Designing a minibinder against a CopG-family ribbon-helix-helix protein

The target is a ribbon-helix-helix protein with a CopG domain, a fold commonly found in DNA-binding repressors.

Target sequence: MSSSFSLPKLLVAQIGALVASGHFSSRSDVVKEALRFFLEEKQHFRTAAAVELYRRGQATLTKGAEIASLRPEAFREILRDQGVVLPDTVEWESIG

Starting binder, 90 residues: SMPKALRKFLKKVLKVLLKQIKKGPTKRKKKVRKQAKKALKVLKKGDLERTLGMVVLILLDLIKLKEENADEGIDDLIILIVTGFIVLAN

Predicted structure:
């Protein structure tokens, strides 16, 4: 495991050099690109975020599945496994 | 269950966020603090998967906050979080 102080300082300097060289327009752009690349590589993190967006009502089942790069059926299973209620399918019927 | 290293990292991130984003008139700073406090409560209950999702969303909000405020301290927070996730993923 690398040192957190060592790594962040070097990374900050490297980000500054990328901006100064003209490859990126700002530090924020470098960070956005690194985050995008990271999230594309790690489906687990995208899935965790998609589940939370669904819990908040900020993503539909279909949109959450898209964010997670999963079929809706697979995403529904993950929601169920994490104890998320799926109210749009059974809410009125479960009362009867 | 989640690795012990992930739990330690998420706790560190949330505590650093609450320390660094103490003040701010913007709605987004208030939102980030509120979400960090909520995420820490979820972490204390042991729900690492939910905490992970909440922290990823907070990271996205930090990027938007950076665009709104041009605060150099926010860059340092984003770098810390992203590098920590990369280390844990490898």
């Amino acid at each position: 495991m690398s040192s957190s102080f060592s790594l962040p300082k070097l990374l900050v300097a490297q980000i500054g050099a990328l901006v100064a060289s003209g490859h990126f327009s700002s530090r924020s752009d470098v960070v956005k690109e690194a985050l995008r690349f990271f999230l594309e590589e790690k489906q687990h993190f995208r899935t965790a975020a998609a589940v939370e967006l669904y819990r908040r009502g900020q993503a539909t089942l279909t949109k959450g599945a898209e964010i997670a790069s999963l079929r809706p059926e697979a995403f529904r299973e993950i929601l169920r496994d994490q104890g998320v209620v799926l109210p749009d399918t059974v809410e009125w019927e479960s009362i009867g | 269950s989640m690795p012990k290293a992930l739990r330690k990292f998420l706790k560190k991130v949330l505590k650093v966020l609450l320390k660094q984003i103490k003040k701010g008139p913007t709605k987004r700073k208030k939102k980030v603090r509120k979400q960090a406090k909520k995420a820490l409560k979820v972490l204390k209950k042991g729900d690492l998967e939910r905490t992970l999702g909440m922290v990823v969303l907070i990271l996205l909000d930090l990027i938007k906050l950076k665009e709104e405020n041009a605060d150099e301290g926010i860059d340092d927070l984003i770098i810390l979080i992203v590098t920590g996730f990369i280390v844990l993923a490898n």

The site runs from the target's N-terminal loop across a helical surface, with hydrophobic side chains such as Val31, Leu35, Phe38 and Phe45 lying among charged ones. The binder meets it mainly with helices 3 and 4. All structures and binding outcomes here come from computational prediction, not experiment. Every swap is in the binder, and each variant is compared with the reference, the best design so far.

1. Leu52Tyr, Glu67Lys, Asp75Glu and Ile79Trp alter the starting design. Leu52 rests on target His44, Phe45 and Ala48, Glu67 pairs with target Lys32, Asp75 grazes target Arg27, and Ile79 meets target Val31. The set is predicted to impair binding severely, leaving no reliable pose. Bulky rings may crowd the interface, and lysine may repel target Lys32.

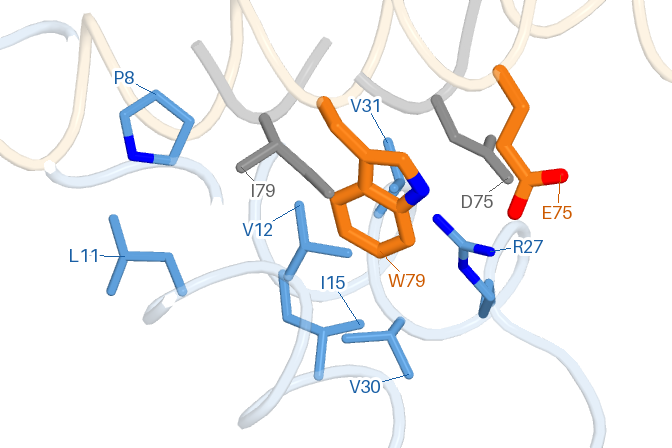
Ile79Trp and Asp75Glu near target Arg27 and Val31, with old side chains gray, new ones orange and target residues blue. These views use one predicted model apiece and draw its polar contacts as dashes; the description keeps to bonds found in a majority of the models.

2. Next come Lys12Leu, Leu52Ile, Ile63Thr and Phe85Arg. Besides Leu52's contacts, the old residues supply a hydrogen bond to target Ser4, packing on target Lys32, and packing on target Phe38 and Phe45, respectively. Predicted binding is essentially unchanged, so the reference stays. Ile52 keeps target Phe45 and Ala48, while the other positions largely disengage. The pose shifts and binder Val82 reaches target Phe38, perhaps compensating.

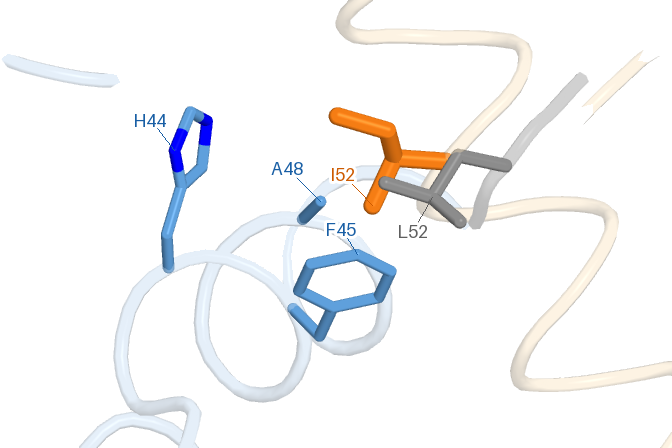
Leu52Ile beside target His44, Phe45 and Ala48.

3. Leu52Ile, at the target His44, Phe45 and Ala48 patch, is paired with Val82Ile in helix 4, where valine makes no lasting contact. This is predicted to improve binding greatly and becomes the reference. Ile52 sits on target Phe45, Ile82 reaches target Leu35 and Phe38, and binder Asp75, Asp76 and Ala89 gain packing. Isoleucine's extra carbon plausibly fills a hydrophobic gap at 82, though neither swap is tested alone.

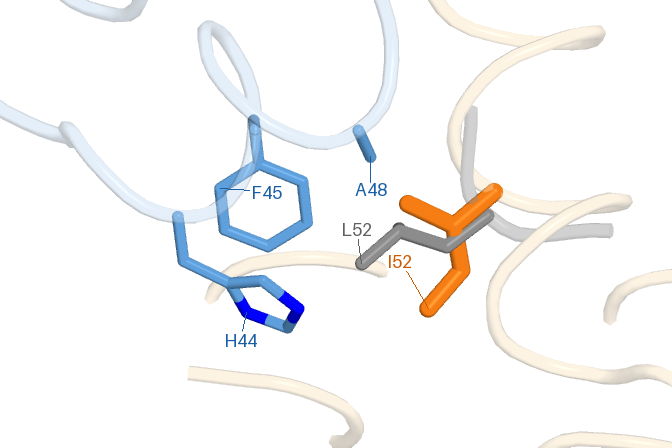
Leu52Ile with target His44, Phe45 and Ala48.

4. Leu57Asn replaces a helix 3 leucine lying on target Ala49, Glu52 and Leu53, while Asp76Ile replaces a residue that touches target Leu7 and pairs with target Arg27. The pair is predicted to impair binding sharply, and no dependable pose emerges. Each swap probably mismatches its surroundings: a polar amide where leucine packed, a hydrocarbon beside a charge.

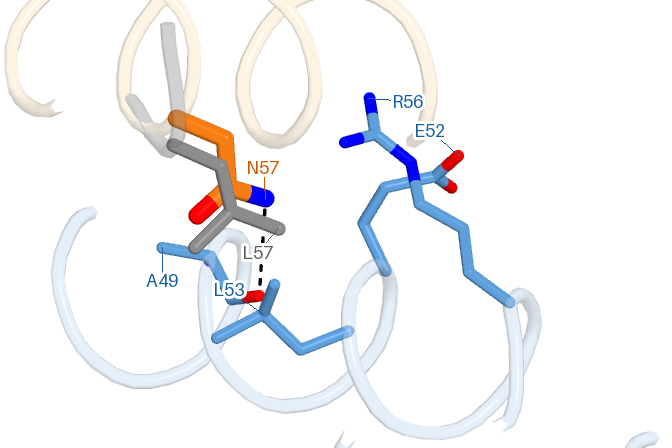
Leu57Asn near target Ala49, Glu52, Leu53 and Arg56.

5. Arg50Tyr and Lys66Glu both change helix 3. Arg50 forms a salt bridge with target Glu52 and packs on target Arg55 despite their like charges; Lys66 hydrogen-bonds to target Ser28. Predicted binding falls steeply, without a credible complex. Tyrosine cannot form the salt bridge and glutamate cannot donate lysine's hydrogen bonds, so either could be responsible.

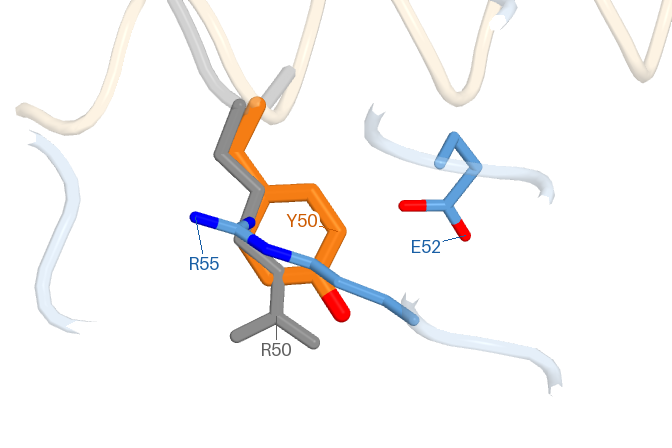
Arg50Tyr beside target Glu52 and Arg55.

6. Arg50Asn, at the target Glu52 salt bridge, joins Leu60Ile, Glu72Gln and Asp75Ala. Leu60 skims target Leu35 and Leu39, Glu72 skims target Arg27, and Asp75 rests on target Val31. The variant is predicted to impair binding heavily, and its placement is uncertain. Losing the bridge, or acidic groups near target Arg27, may explain it.

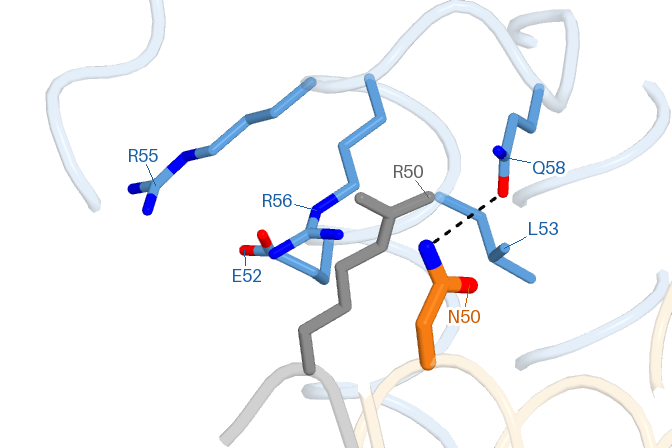
Arg50Asn near target Glu52, Arg55 and Arg56.

7. Arg50Asn recurs with Val16Glu, Gln20Trp and Lys66Gln. In helix 1, Val16 touches target Phe5 and Gln20 bonds to target Ser3; Arg50 and Lys66 hold target Glu52 and Ser28. A large loss of binding is predicted, with no trustworthy pose. Short, neutral Asn50 is a suspect, but so is putting a charge against target Phe5.

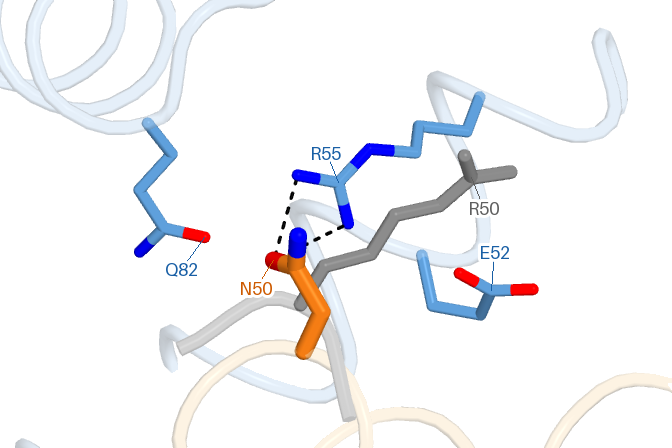
Arg50Asn with target Glu52, Arg55 and Gln82.

8. Glu49Asp and Arg50Val change neighbours that hydrogen-bond to target His44 and pair with target Glu52, respectively. They are predicted to impair binding drastically, and the binder finds no settled position. Both new side chains are shorter and may fail to reach their partners.

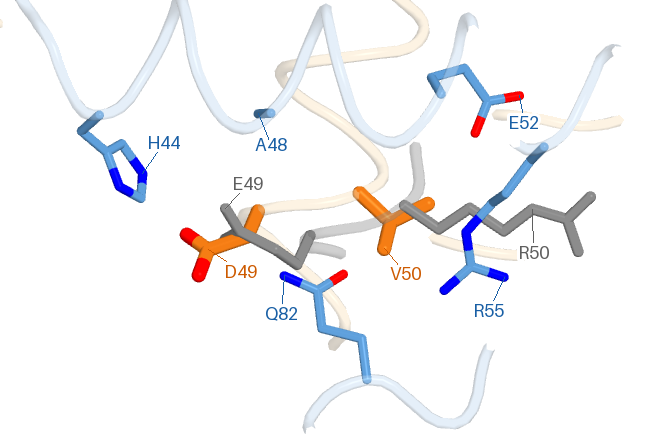
Glu49Asp and Arg50Val near target His44, Glu52 and Arg55.

9. Asp47Glu changes a loop residue brushing target Arg55, and Asp75Gln changes one packed on target Val31. Modest as they look, the swaps are predicted to impair binding greatly. Neither new residue holds a contact, and binder Asp76 and Ile79 leave target Leu7, although binder Thr83 gains target Leu11. Helix 4 may be seated less well.

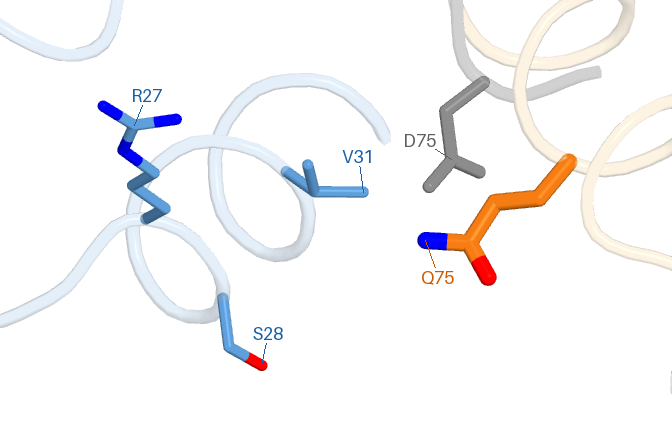
Asp75Gln near target Arg27, Ser28 and Val31.

10. Phe9Asn, Arg50Lys, Leu59Val and Asp76Tyr come together. Phe9 has no stable target contact, Leu59 meets target Leu35, and Arg50 and Asp76 pair with target Glu52 and Arg27. Predicted binding is much weaker. Val59 keeps its partner, Lys50 still packs, and Tyr76 spreads over target Met1, Leu7 and Val12, but both salt bridges vanish. Extra packing apparently cannot replace them, although Asn9 might also disturb the binder's fold.

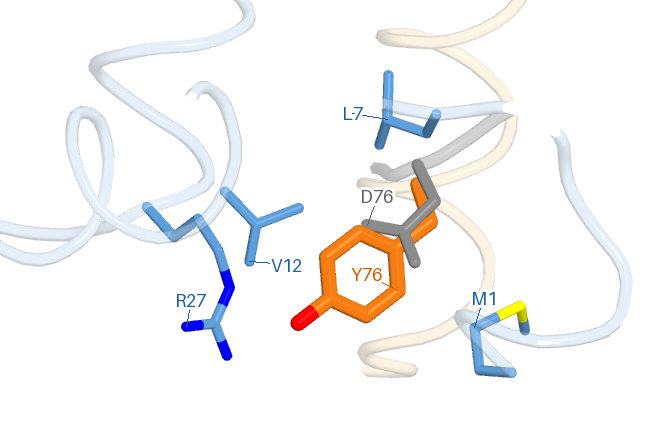
Asp76Tyr with target Met1, Leu7, Val12 and Arg27.

11. Ala70Pro changes a loop residue with no regular target contact, and Leu80Tyr changes one on target Phe5 and Leu7. The pair is predicted to improve binding and is carried forward as the reference. Tyr80 keeps both partners, while binder Lys12 bonds to the target Ser4 backbone and binder Asp76 and Ile82 gain packing. The ring may suit target Phe5, or proline, still off the interface, may stiffen its loop.

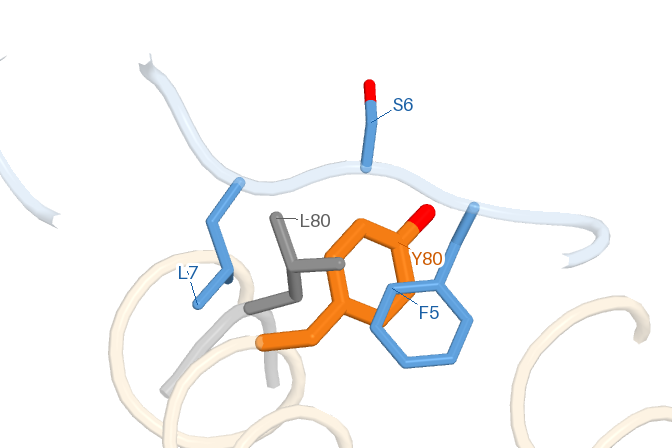
Leu80Tyr beside target Phe5, Ser6 and Leu7.

12. The swaps are Gln35Asn, Leu60Phe, Glu67Val and Tyr80Phe. Gln35 bonds to target Arg56, Leu60 grazes target Leu35 and Leu39, Glu67 pairs with target Lys32, and Tyr80 covers target Phe5 and Leu7. Together they are predicted to impair binding substantially. Phe60 packs more fully, but Asn35 and Val67 lose their polar links, Phe80 loses target Leu7, and binder Lys66 loses a bond to target Ser28. Those losses probably outweigh the added packing.

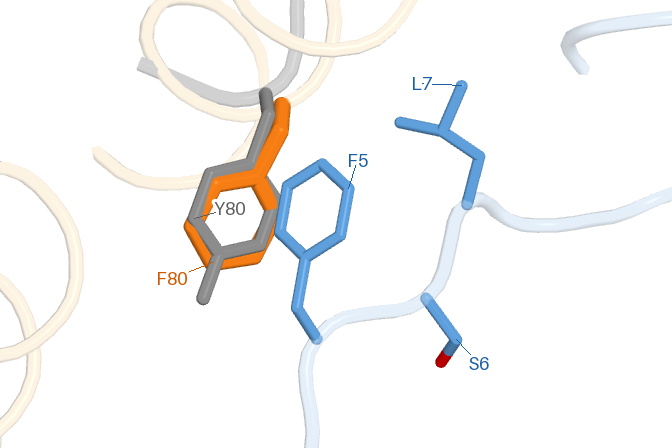
Tyr80Phe beside target Phe5, Ser6 and Leu7.

13. Arg50Glu changes target Glu52's salt-bridge partner, and Gly53Ala changes a glycine lightly touching target Ala48, Ala49 and Glu52. Binding is predicted to suffer badly, with no convincing pose. Glu50 would face a like charge, and even a methyl at 53 might crowd the helices.

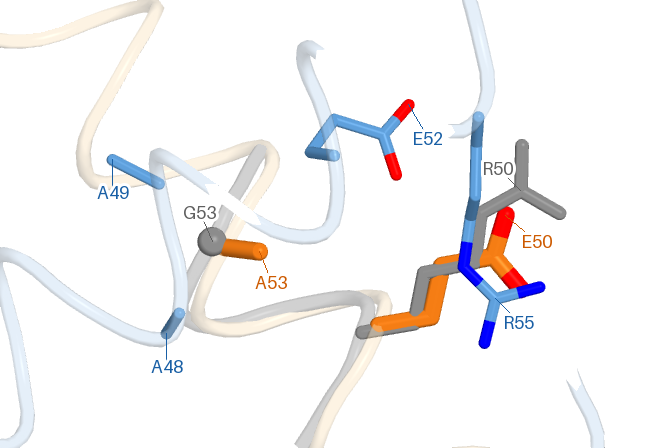
Arg50Glu and Gly53Ala, overlaid on the earlier design's pose, near target Ala48, Ala49, Glu52 and Arg55.

14. Gln35Met replaces the helix 2 residue bonded to target Arg56, and Ile63Leu replaces one on target Lys32 and Leu35. The predicted effect is neutral, and the reference stands. Leu63 preserves the packing while Met35 only skims the arginine, suggesting that this hydrogen bond is dispensable.

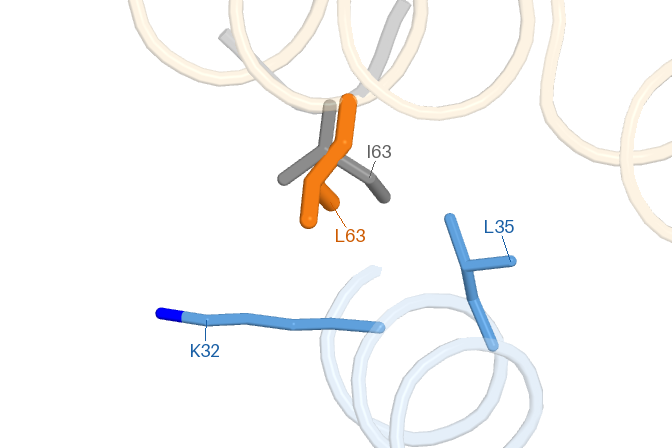
Ile63Leu with target Lys32 and Leu35.

15. Leu59Ala, Leu60Gln, Ile79Leu and Ile86Met revise helices 3 and 4. Leu59 packs on target Leu35, Leu60 grazes target Leu35 and Leu39, Ile79 meets target Leu7 and Val31, and Ile86 meets target Phe38. The combination is predicted to improve binding, making it the reference. Ala59 retains its contact, Gln60 and binder Val56 settle on target Leu39, Leu79 adds target Ile15, and Met86 adds target Lys42. Less bulk at 59 and better reach in helix 4 may tighten the fit, though the contributions are inseparable.

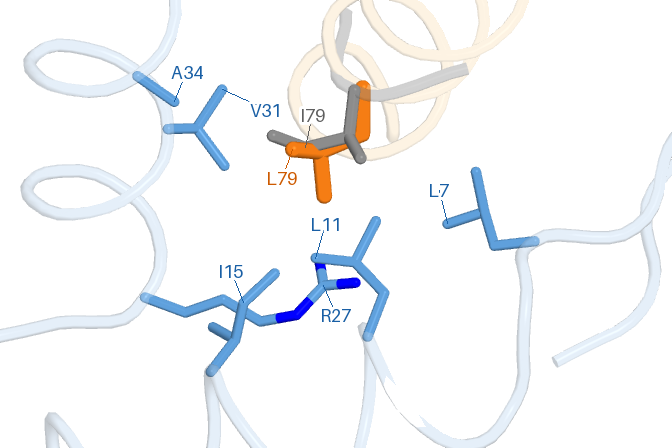
Ile79Leu among target Leu7, Ile15 and Val31.

16. Glu49Leu and Arg50Ala replace the partners of target His44 and Glu52. They are predicted to impair binding strongly. Leu49 packs on target Gln82 instead, Ala50 scarcely reaches the target, and distant binder Lys66 loses a bond to target Ser28. The polar pairs may help align all of helix 3.

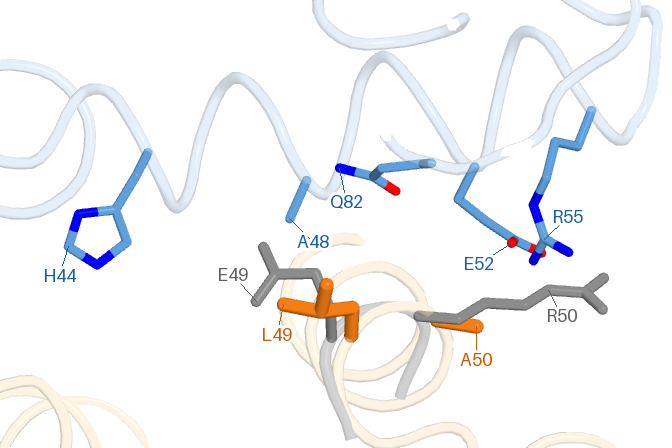
Glu49Leu and Arg50Ala near target His44, Glu52, Arg55 and Gln82.

17. Leu57Tyr changes the residue on target Ala49, Glu52 and Leu53, and Asp76Asn changes target Arg27's salt-bridge partner. This variant is predicted to impair binding. Tyr57 gives up target Ala49 for target Arg56 and Gln58, hydrogen-bonding to the latter, while Asn76 holds target Arg27 by a hydrogen bond only. Poorer fit or lost charge could account for the decline.

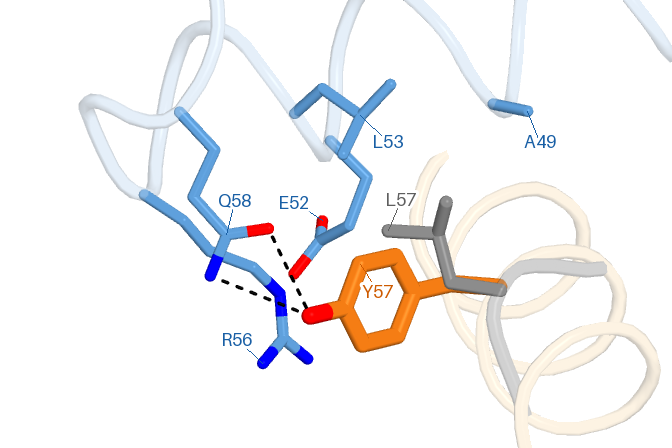
Leu57Tyr among target Ala49, Leu53, Arg56 and Gln58.

18. Ala59Ile changes a contact with target Leu35, and Glu67Ala changes the partner of target Lys32. Weaker binding is predicted. Ile59 keeps its contact, but Ala67 makes none, binder Val56 and Gln60 leave target Leu39, and binder Lys66 loses its backbone bond to target Ser28. Added bulk may lift helix 3, compounding the missing salt bridge.

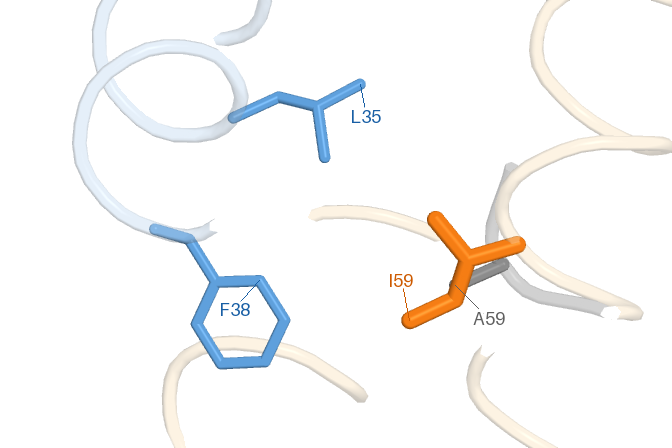
Ala59Ile near target Leu35 and Phe38.

The best design is variant 15, carrying Leu52Ile, Leu59Ala, Leu60Gln, Ala70Pro, Ile79Leu, Leu80Tyr, Val82Ile and Ile86Met. It has a confidently modelled interface and is predicted to bind far better than the start.

Final sequence: SMPKALRKFLKKVLKVLLKQIKKGPTKRKKKVRKQAKKALKVLKKGDLERTIGMVVLIAQDLIKLKEENPDEGIDDLILYIITGFMVLAN

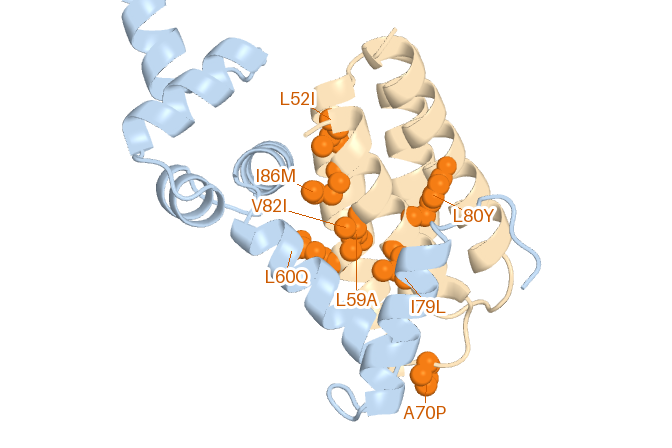
The final complex, with the target pale blue, the binder pale orange and side chains that differ from the start as orange spheres.

The predictions favor a closely fitted hydrophobic centre. On the binder, that means Ile52 against target Phe45, Leu57 against target Ala49 and Leu53, Leu79 against target Leu7, Ile15 and Val31, Tyr80 against target Phe5, and Ile82 and Met86 against target Phe38. Small side chains appear to suit binder positions 53 and 59, while 35 and 63 tolerate some variation.

Around that centre, the predictions favor keeping binder Arg50, Glu67 and Asp76 paired with target Glu52, Lys32 and Arg27, and binder Glu49 and Lys66 hydrogen-bonded to target His44 and Ser28. Every variant altering one of these, or binder Asp75, is predicted to bind worse, although each carries other swaps too. The changes to avoid are shortening, neutralizing or reversing these charged side chains, or trading them for extra hydrophobic contact.